# Substitutions in a minibinder against a UBP-type domain-containing protein

The target is a UBP-type domain-containing protein from Rhabditida.

Target sequence, possibly one domain of the protein: MWNKENDEAGSSTNPEIPPELAMHTVVPLTTCPHLEQVQPLPEIGIDAHSVCTACHLGAEPWLCLTCYRAQCGRYVHEHALLHHLETAHPMALSLADLSVWCYPCEAYVHNEVLIPAKSSAHESKFGERMPF

Starting binder sequence: QSRAELQMYLFLITIYIRQVYDKLGDPKATVEFAVALMKNLAKNPQLRESVKVAAHIIIDNIKDKKLRKELEDLYQELKKQ

Predicted complex (target, then binder):
């Protein structure tokens, strides 16, 4: 854990999880082979109020972390899933709650690599970066 | 308490609430669950700051004024600490 030579699939930190939190969750992934496809933020940043590029509805937007296009989620028209199927881009960020889904792994993921995108989205919503 | 720990705790909370929503499909039930969960987690000082930020993020999604007020009250209470 403290030794960098043990981070073969990529860098991650795995802090001890308090029992009251650990007992509730299906463990989200802390590493994922598709994290390497997360691209740097666009220079203009993230607009948390983006609308789906396919249907133009603003409900439940997800942001592709490879090309940074926004598409609606499964509770609207599932254009984010369609975008994945058409492009093979693996990961999307919810602009609603900042969760990240990996389509090939079929799992939610959190890793330090995702913090720049999550913090940019938070700043778009609230006018300030995440406090940590 | 490290920045990495606080971030991990924050996103474990938000992911858990998202997973509950995925299972229930009911926004009202999910928010009621989320408020109860976060009140309980906030009893642990190690989690309090992460719960505060999670509450703030989730408030943005809530259209129902009564449920939003419940979460806003929790958020304001956590800010006092």
């Amino acid at each position: 854990m403290w030794n960098k030579e043990n981070d073969e699939a990529g860098s991650s930190t795995n802090p001890e999880i308090p029992p009251e939190l650990a007992m509730h969750t299906v463990v989200p992934l802390t590493t994922c082979p598709h994290l390497e496809q997360v691209q740097p933020l666009p220079e203009i940043g993230i607009d948390a109020h983006s609308v789906c590029t396919a249907c133009h509805l603003g409900a439940e937007p997800w942001l592709c972390l490879t090309c940074y296009r926004a598409q609606c989620g499964r509770y609207v028209h599932e254009h984010a899933l369609l975008h994945h199927l058409e492009t093979a881009h693996p990961m999307a960020l919810s602009l609603a709650d900042l969760s990240v889904w990996c389509y090939p792994c079929e799992a939610y993921v959190h890793n330090e690599v995702l913090i720049p995108a999550k913090s940019s989205a938070h700043e778009s919503k609230f006018g300030e970066r995440m406090p940590f | 308490q490290s920045r990495a720990e606080l971030q991990m705790y924050l996103f474990l909370i938000t992911i858990y609430i998202r997973q509950v929503y995925d299972k229930l499909g009911d926004p009202k039930a999910t928010v009621e669950f989320a408020v109860a969960l976060m009140k309980n987690l906030a009893k642990n000082p190690q989690l309090r700051e992460s719960v505060k930020v999670a509450a703030h993020i989730i408030i943005d999604n809530i259209k129902d004024k009564k449920l939003r007020k419940e979460l806003e009250d929790l958020y304001q209470e956590l800010k006092k600490q």

All structures and binding effects here are model predictions, and experiments might show something different.

## Q19->V

Q: What does Q19->V, in the binder's first helix, do to the starting design?

A: The new design scores far below it. Binder Q19 rests against target Y108, but with valine the model finds no reliable binding arrangement. Valine is shorter, nonpolar and less suited to a helix, any of which might contribute. Glutamine stays.

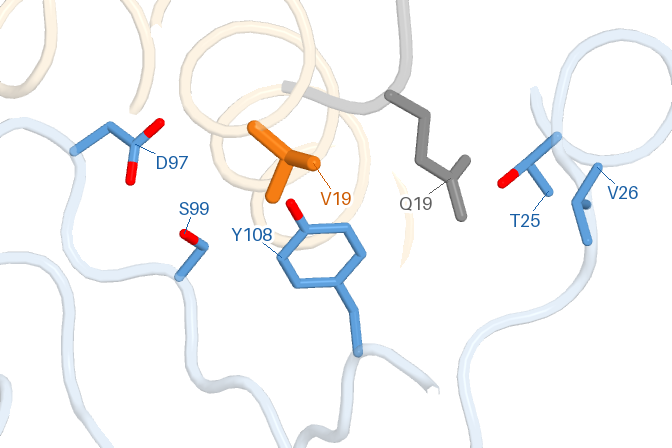
Binder Q19->V overlaid on the earlier pose, with the old side chain gray, the new one orange, and target residues including T25, V26 and Y108 blue. Each close-up shows one of several predicted models, with close polar atoms joined by dashes; only those that persist from model to model count as bonds in the text.

## D22->Q

Q: How does D22->Q, one turn further along, compare with the start?

A: It is far less likely to bind, by the model. Binder D22 lies against target R74, hydrogen bonds to it through backbone, and also bonds to target Y108. The glutamine design cannot be placed with confidence, which suggests that a short, negative side chain suits this spot beside an arginine.

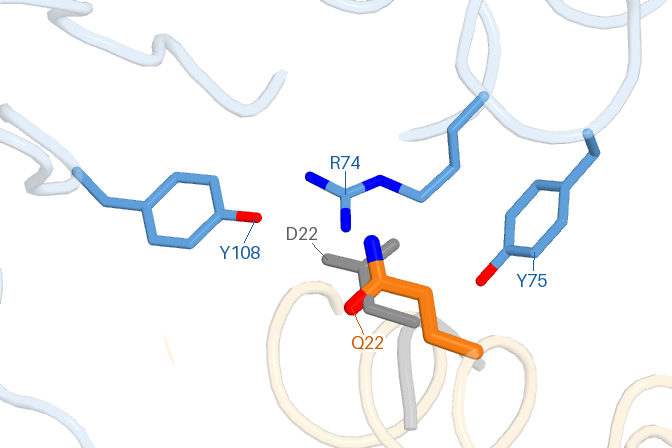
Binder D22->Q beside target R74, Y75 and Y108.

## L12->T

Q: What follows from L12->T in the first helix?

A: This design scores above the start. Binder L12 touches target I17, L21 and P28, while the smaller threonine keeps only L21. Elsewhere, binder Q7 and D22 gain hydrogen bonds to target H110 and Y75 respectively, and binder M8 reaches target P28, although binder Q19, Y21 and D22 lose some packing. A smaller residue may let the helix settle more favorably. L12->T is carried forward in the best design so far.

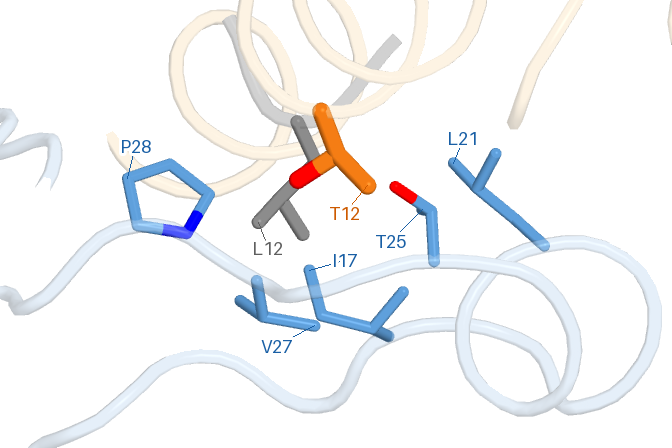
Binder L12->T among target I17, L21 and P28.

## T14->H and L47->V

Q: How does the binder fare with T14->H in the first helix and L47->V in a loop?

A: It scores far below the best design so far. Binder T14 only grazes target D97, and binder L47 sits against target P18 and E20. The altered design has no dependable pose, so the contacts cannot show which substitution is responsible. Neither is kept.

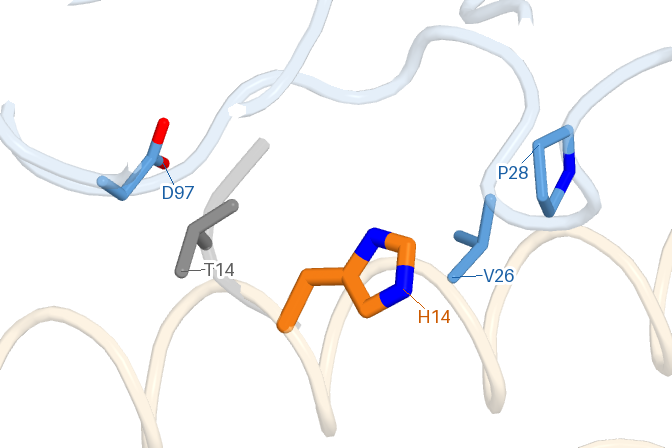
Binder T14->H near target V26, P28 and D97.

## L41->F and D60->N

Q: What about L41->F in the second helix with D60->N in the third?

A: By the model, binding becomes much less likely. Binder L41 touches target E20, whereas phenylalanine finds no lasting partner. Binder D60 forms a salt bridge with target K125, which neutral asparagine loses while staying against target F126. The binder also shifts. The lost charge pair is a plausible cause, but the two substitutions are not separated.

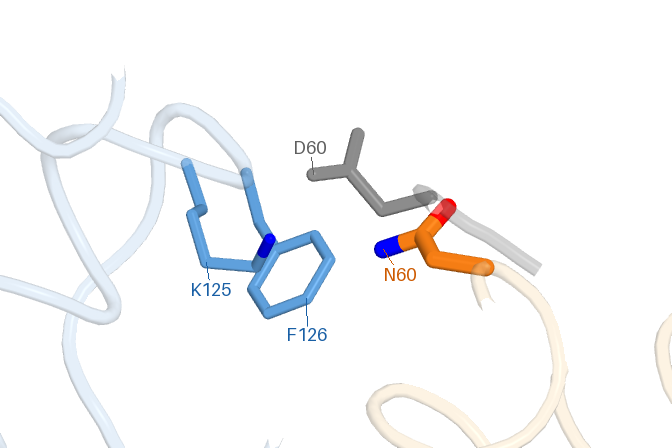
Binder D60->N beside target K125 and F126.

## R18->V and S50->A

Q: Where does a design with R18->V in the first helix and S50->A in the third stand?

A: It scores far below the best design so far. Binder R18 forms salt bridges with target E60 and D97, hydrogen bonds to S94, and lies against W62 and Y108. Binder S50 merely brushes target F132. No trustworthy complex emerges after the change. Valine has neither the reach nor the charge of arginine, making it the likelier cause, though it is not tested alone.

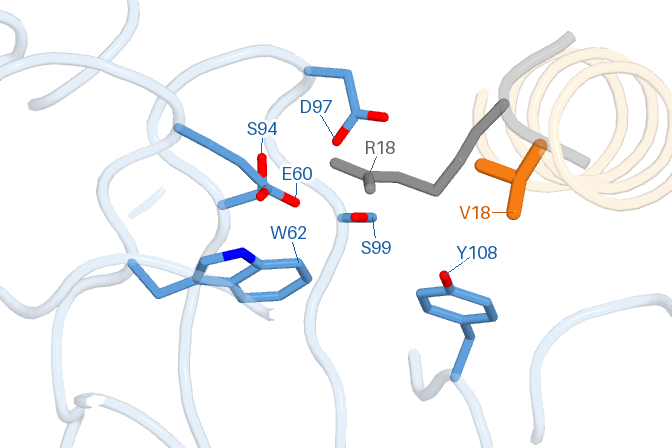
Binder R18->V overlaid on the earlier pose, among target E60, W62, S94, D97 and Y108.

## Y16->E

Q: What is the effect of Y16->E in the first helix?

A: The design scores about level with the best design so far. Glutamate lies against target H24 and T25 just as tyrosine does, so the aromatic ring appears dispensable. Binder Y9 and L41 gain contact with target L21, while binder D60 loses packing against target K125. The substitution is not carried forward.

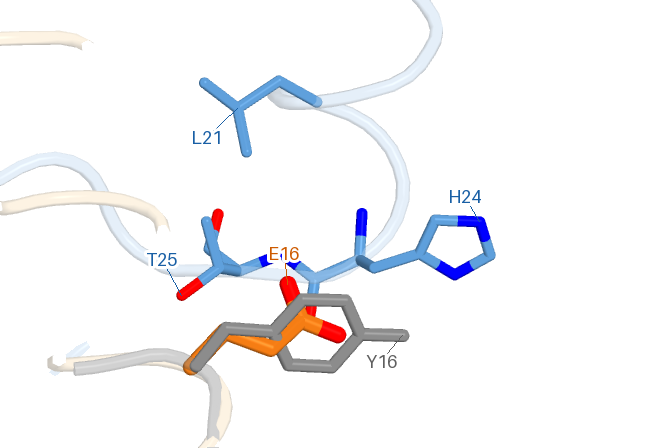
Binder Y16->E next to target L21, H24 and T25.

## I13->Y and L41->D

Q: What happens when I13->Y in the first helix joins L41->D in the second?

A: The pair makes binding far less likely, by the model. Binder I13 and L41 contact target L21 and E20 respectively, and the new design has no clear placement. Tyrosine may be too bulky, and aspartate may be repelled by target E20, but this design cannot distinguish those explanations.

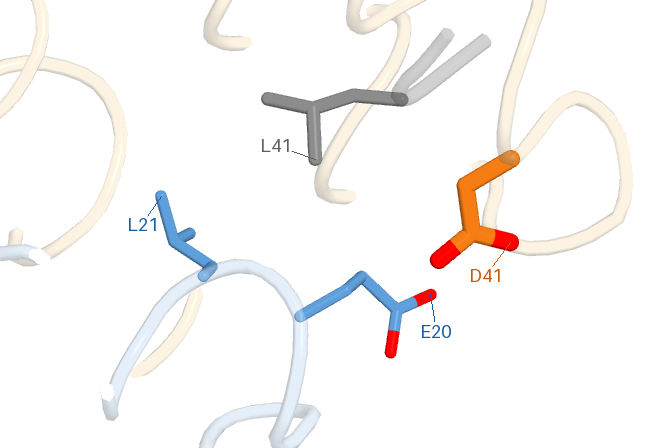
Binder L41->D overlaid on the earlier pose, near target E20 and L21.

## F11->Y and I15->L

Q: How do F11->Y and I15->L, a turn apart in the first helix, affect the design?

A: It is about as likely to bind as before, by the model. At binder position 15, leucine preserves the contacts with target P28 and Y108. At position 11, tyrosine keeps target H110 and K118 but gives up the nonpolar L98 and M130. Similar shapes seem to preserve enough packing, and the best design so far is unchanged.

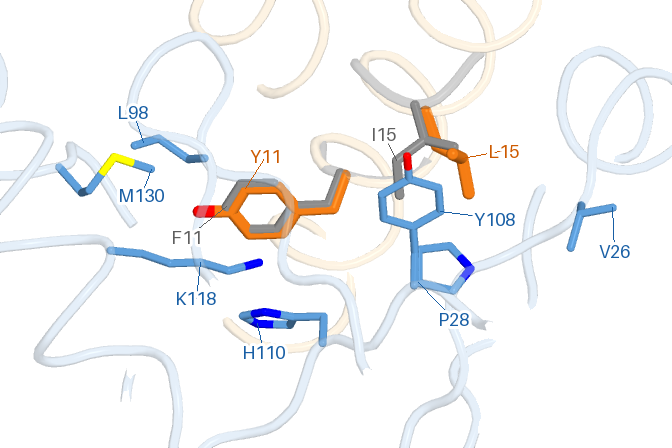
Binder F11->Y and I15->L with target P28, Y108, H110, K118 and M130.

## I57->H

Q: What does I57->H do in the third helix?

A: The result scores far below the best design so far. Binder I57 nestles against target D97, L98 and H122, and with histidine the model cannot settle on a complex. A polar ring probably fits poorly in a space that suits a compact hydrocarbon side chain.

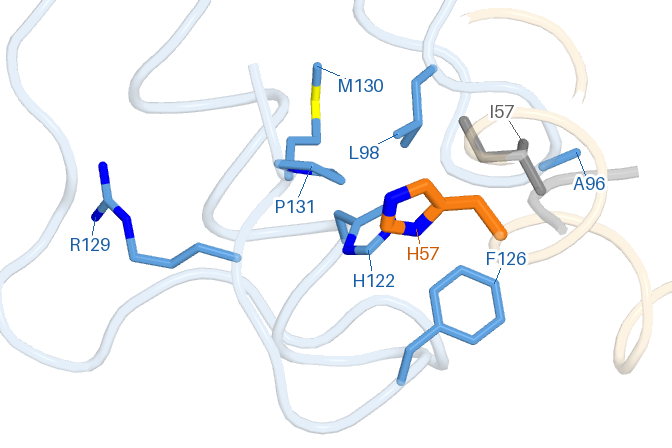
Binder I57->H overlaid on the earlier pose, near target L98, H122 and F126.

## N61->S

Q: And N61->S, one turn further along the third helix?

A: The design scores much the same as the best design so far. Binder N61 touches target A96 and hydrogen bonds to its backbone, while serine keeps only the touch. That bond may matter little, or new contacts, such as binder Y21 with target Y75, may compensate. Asparagine stays.

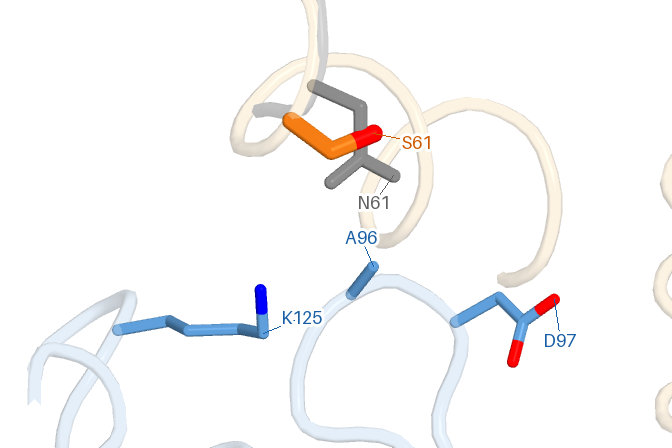
Binder N61->S beside target A96, D97 and K125.

## L10->F

Q: How does L10->F in the first helix compare?

A: It is less likely to bind than the best design so far, by the model. Binder L10 leans on target F132, and phenylalanine reaches both F132 and M130. Other packing appears too, though binder D60 loses some against target K125. The contacts do not readily explain the decline, and leucine stays.

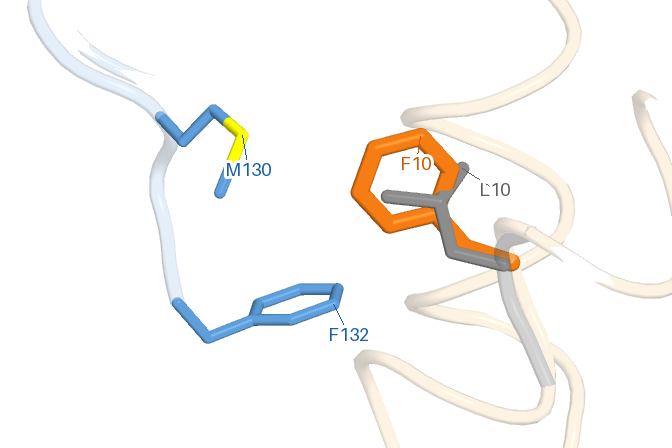
Binder L10->F with target M130 and F132.

## L6->M and R18->I

Q: What comes of combining L6->M and R18->I in the first helix?

A: This design scores far below the best design so far. Binder L6 contacts target F132, and binder R18 pairs with target E60 and D97. With both replaced, the binding arrangement is uncertain. Isoleucine, like valine, cannot form salt bridges, which again points toward the arginine without excluding an effect of methionine.

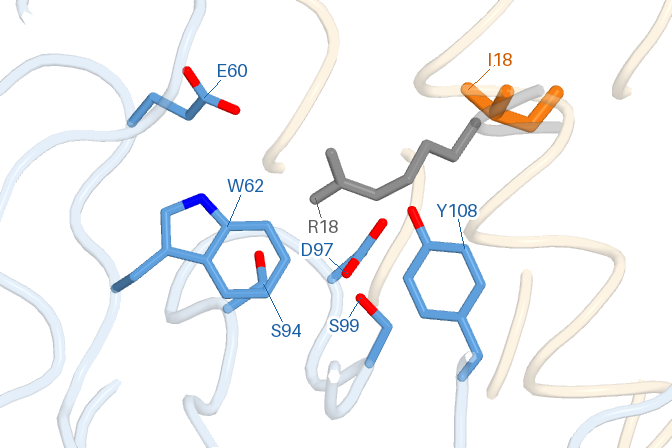
Binder R18->I overlaid on the earlier pose, among target E60, W62, D97 and Y108.

## R18->Y and D22->W

Q: What if the first helix carries R18->Y and D22->W?

A: The model rates binding as far less likely. Binder R18 normally pairs with target E60 and D97, while binder D22 forms a salt bridge with target R74 and a hydrogen bond with Y75. In a shifted pose, the tyrosine lies against target D97 and F126, and the tryptophan against E60 and A96. Aromatic packing apparently cannot replace the charged network.

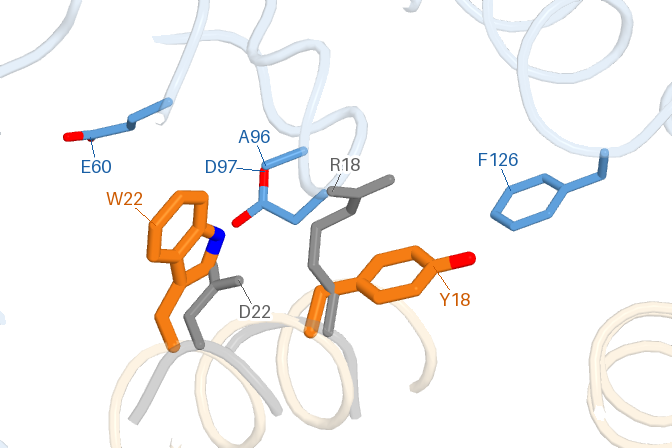
Binder R18->Y and D22->W with target E60, A96, D97 and F126, the old binder overlaid on the new pose.

## I13->Y

Q: How does I13->Y fare on its own?

A: It scores far below the best design so far. Binder I13 makes a nonpolar contact with target L21, and the tyrosine design lacks a convincing pose, perhaps because the ring does not fit. This substitution could therefore account for the earlier result with L41->D, whose own effect remains unknown.

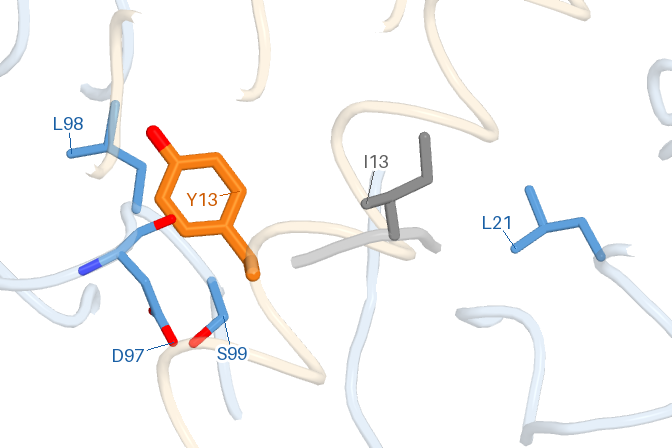
Binder I13->Y overlaid on the earlier pose, with target L21, D97, L98 and S99.

## T14->I and Y16->I

Q: What do T14->I and Y16->I do together in the first helix?

A: They make the design more likely to bind, by the model. Binder I14 sits against target D97, which threonine only skims, while binder I16 leaves target H24 and T25 and just grazes V26. The pose moves, bringing binder Q19 onto target Y108 and binder Y21 onto target Y75, while binder Q7 loses its hydrogen bond to target H110. The gain may come from this reseating, but neither substitution can be credited alone. Both join L12->T in the best design so far.

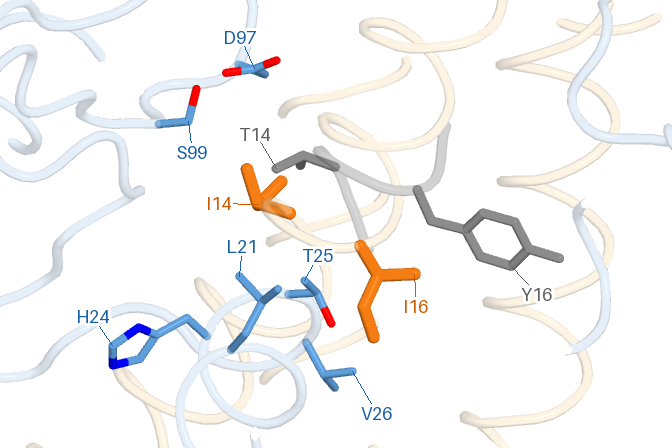
Binder T14->I and Y16->I with target H24, T25, V26 and D97.

## Y21->L and D60->T

Q: How does that design respond to Y21->L in the first helix and D60->T in the third?

A: The result scores below the best design so far. Leucine loses the contact that binder Y21 makes with target Y75. Threonine hardly reaches target K125 and F126, where binder D60 supplies a salt bridge and packing. The binder shifts, and its D22 loses hydrogen bonds to target Y75 and Y108. Either substitution could contribute, and neither is kept.

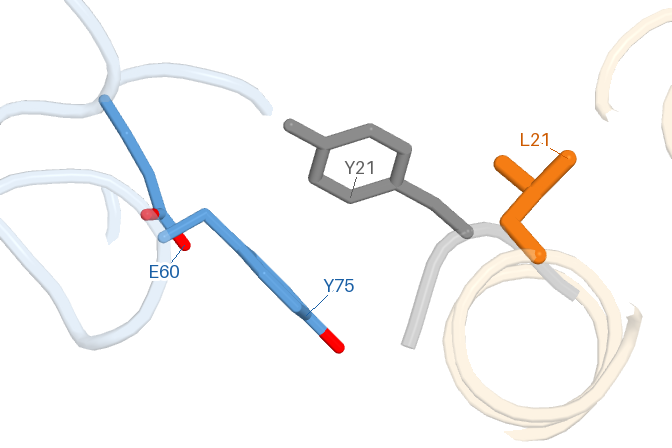
Binder Y21->L near target E60 and Y75.

## I57->R

Q: What is the outcome of I57->R in the third helix?

A: Binding is far less likely, by the model. Binder I57 contacts target D97 and H122. Arginine hydrogen bonds to the backbone of target D97 and touches L98, H122 and F126, but the pose changes, parting binder D60 from target F126 and binder N61 from target A96. Together with the histidine result, this suggests that larger, polar side chains are a poor fit here.

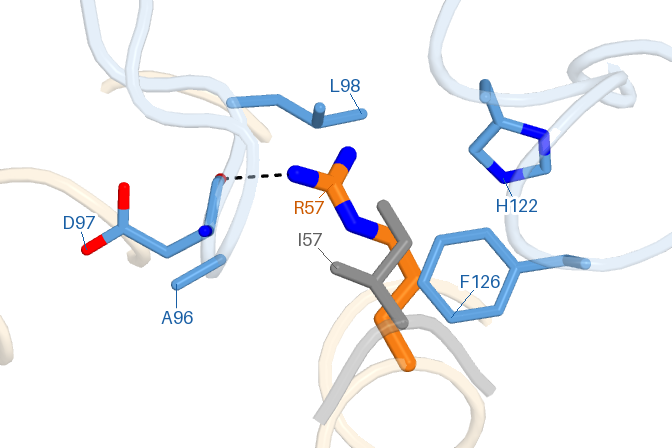
Binder I57->R among target A96, D97, L98, H122 and F126.

## D22->G and L24->D

Q: Where do D22->G and L24->D, both in the first helix, leave the design?

A: It scores far below the best design so far. Binder D22 hydrogen bonds with target Y75 and Y108, while binder L24 has no consistent target partner. The model cannot place the new design reliably. Glycine removes the acidic side chain and may loosen the helix, and aspartate at position 24 might disturb the binder's own fold.

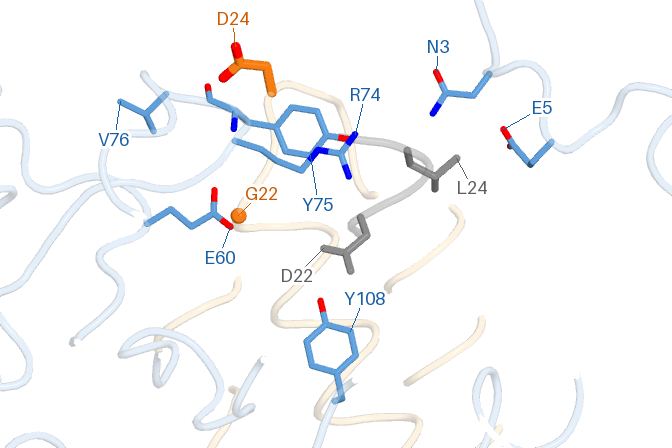
Binder D22->G and L24->D overlaid on the earlier pose, with target R74, Y75 and Y108.

## What this target wants from a binder

The overall best design carries L12->T, T14->I and Y16->I. It scores far above the start, and its interface is predicted with confidence.

Final binder sequence: QSRAELQMYLFTIIIIIRQVYDKLGDPKATVEFAVALMKNLAKNPQLRESVKVAAHIIIDNIKDKKLRKELEDLYQELKKQ

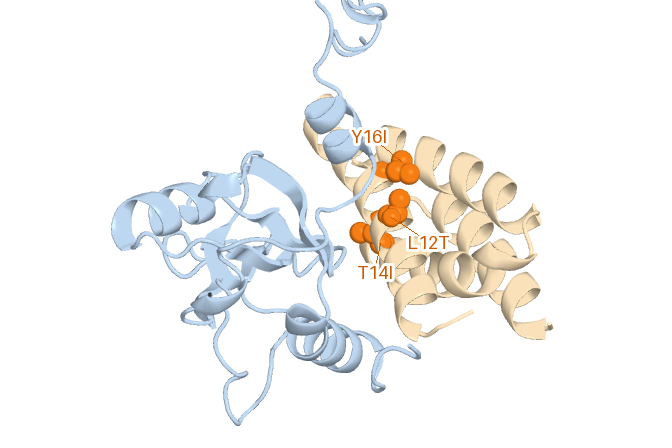
The whole final complex, with the target pale blue, the binder pale orange and the side chains that differ from the start as orange spheres.

The predictions favor an interface carried by the binder's first and third helices. In the first, they favor arginine at 18, pairing with target E60 and D97 against W62 and Y108, although it is only ever replaced alongside another residue. They also favor aspartate at 22 near target R74, Y75 and Y108, glutamine over valine at 19, and isoleucine over tyrosine at 13. Threonine is preferred to leucine at 12, and isoleucines at 14 and 16 help as a pair.

In the binder's third helix, the predictions favor compact, nonpolar isoleucine at 57, against target D97 and H122. Paired substitutions suggest, less firmly, keeping binder D60 for target K125 and binder Y21 for target Y75. Similar side chains at binder positions 11 and 15 are tolerated together, as is serine at 61.

By the model, the changes to avoid are removing the matched charges, putting larger polar residues at binder position 57, and adding aromatic bulk at 10 or 13. Extra contacts alone do not make a design more likely to bind in these predictions.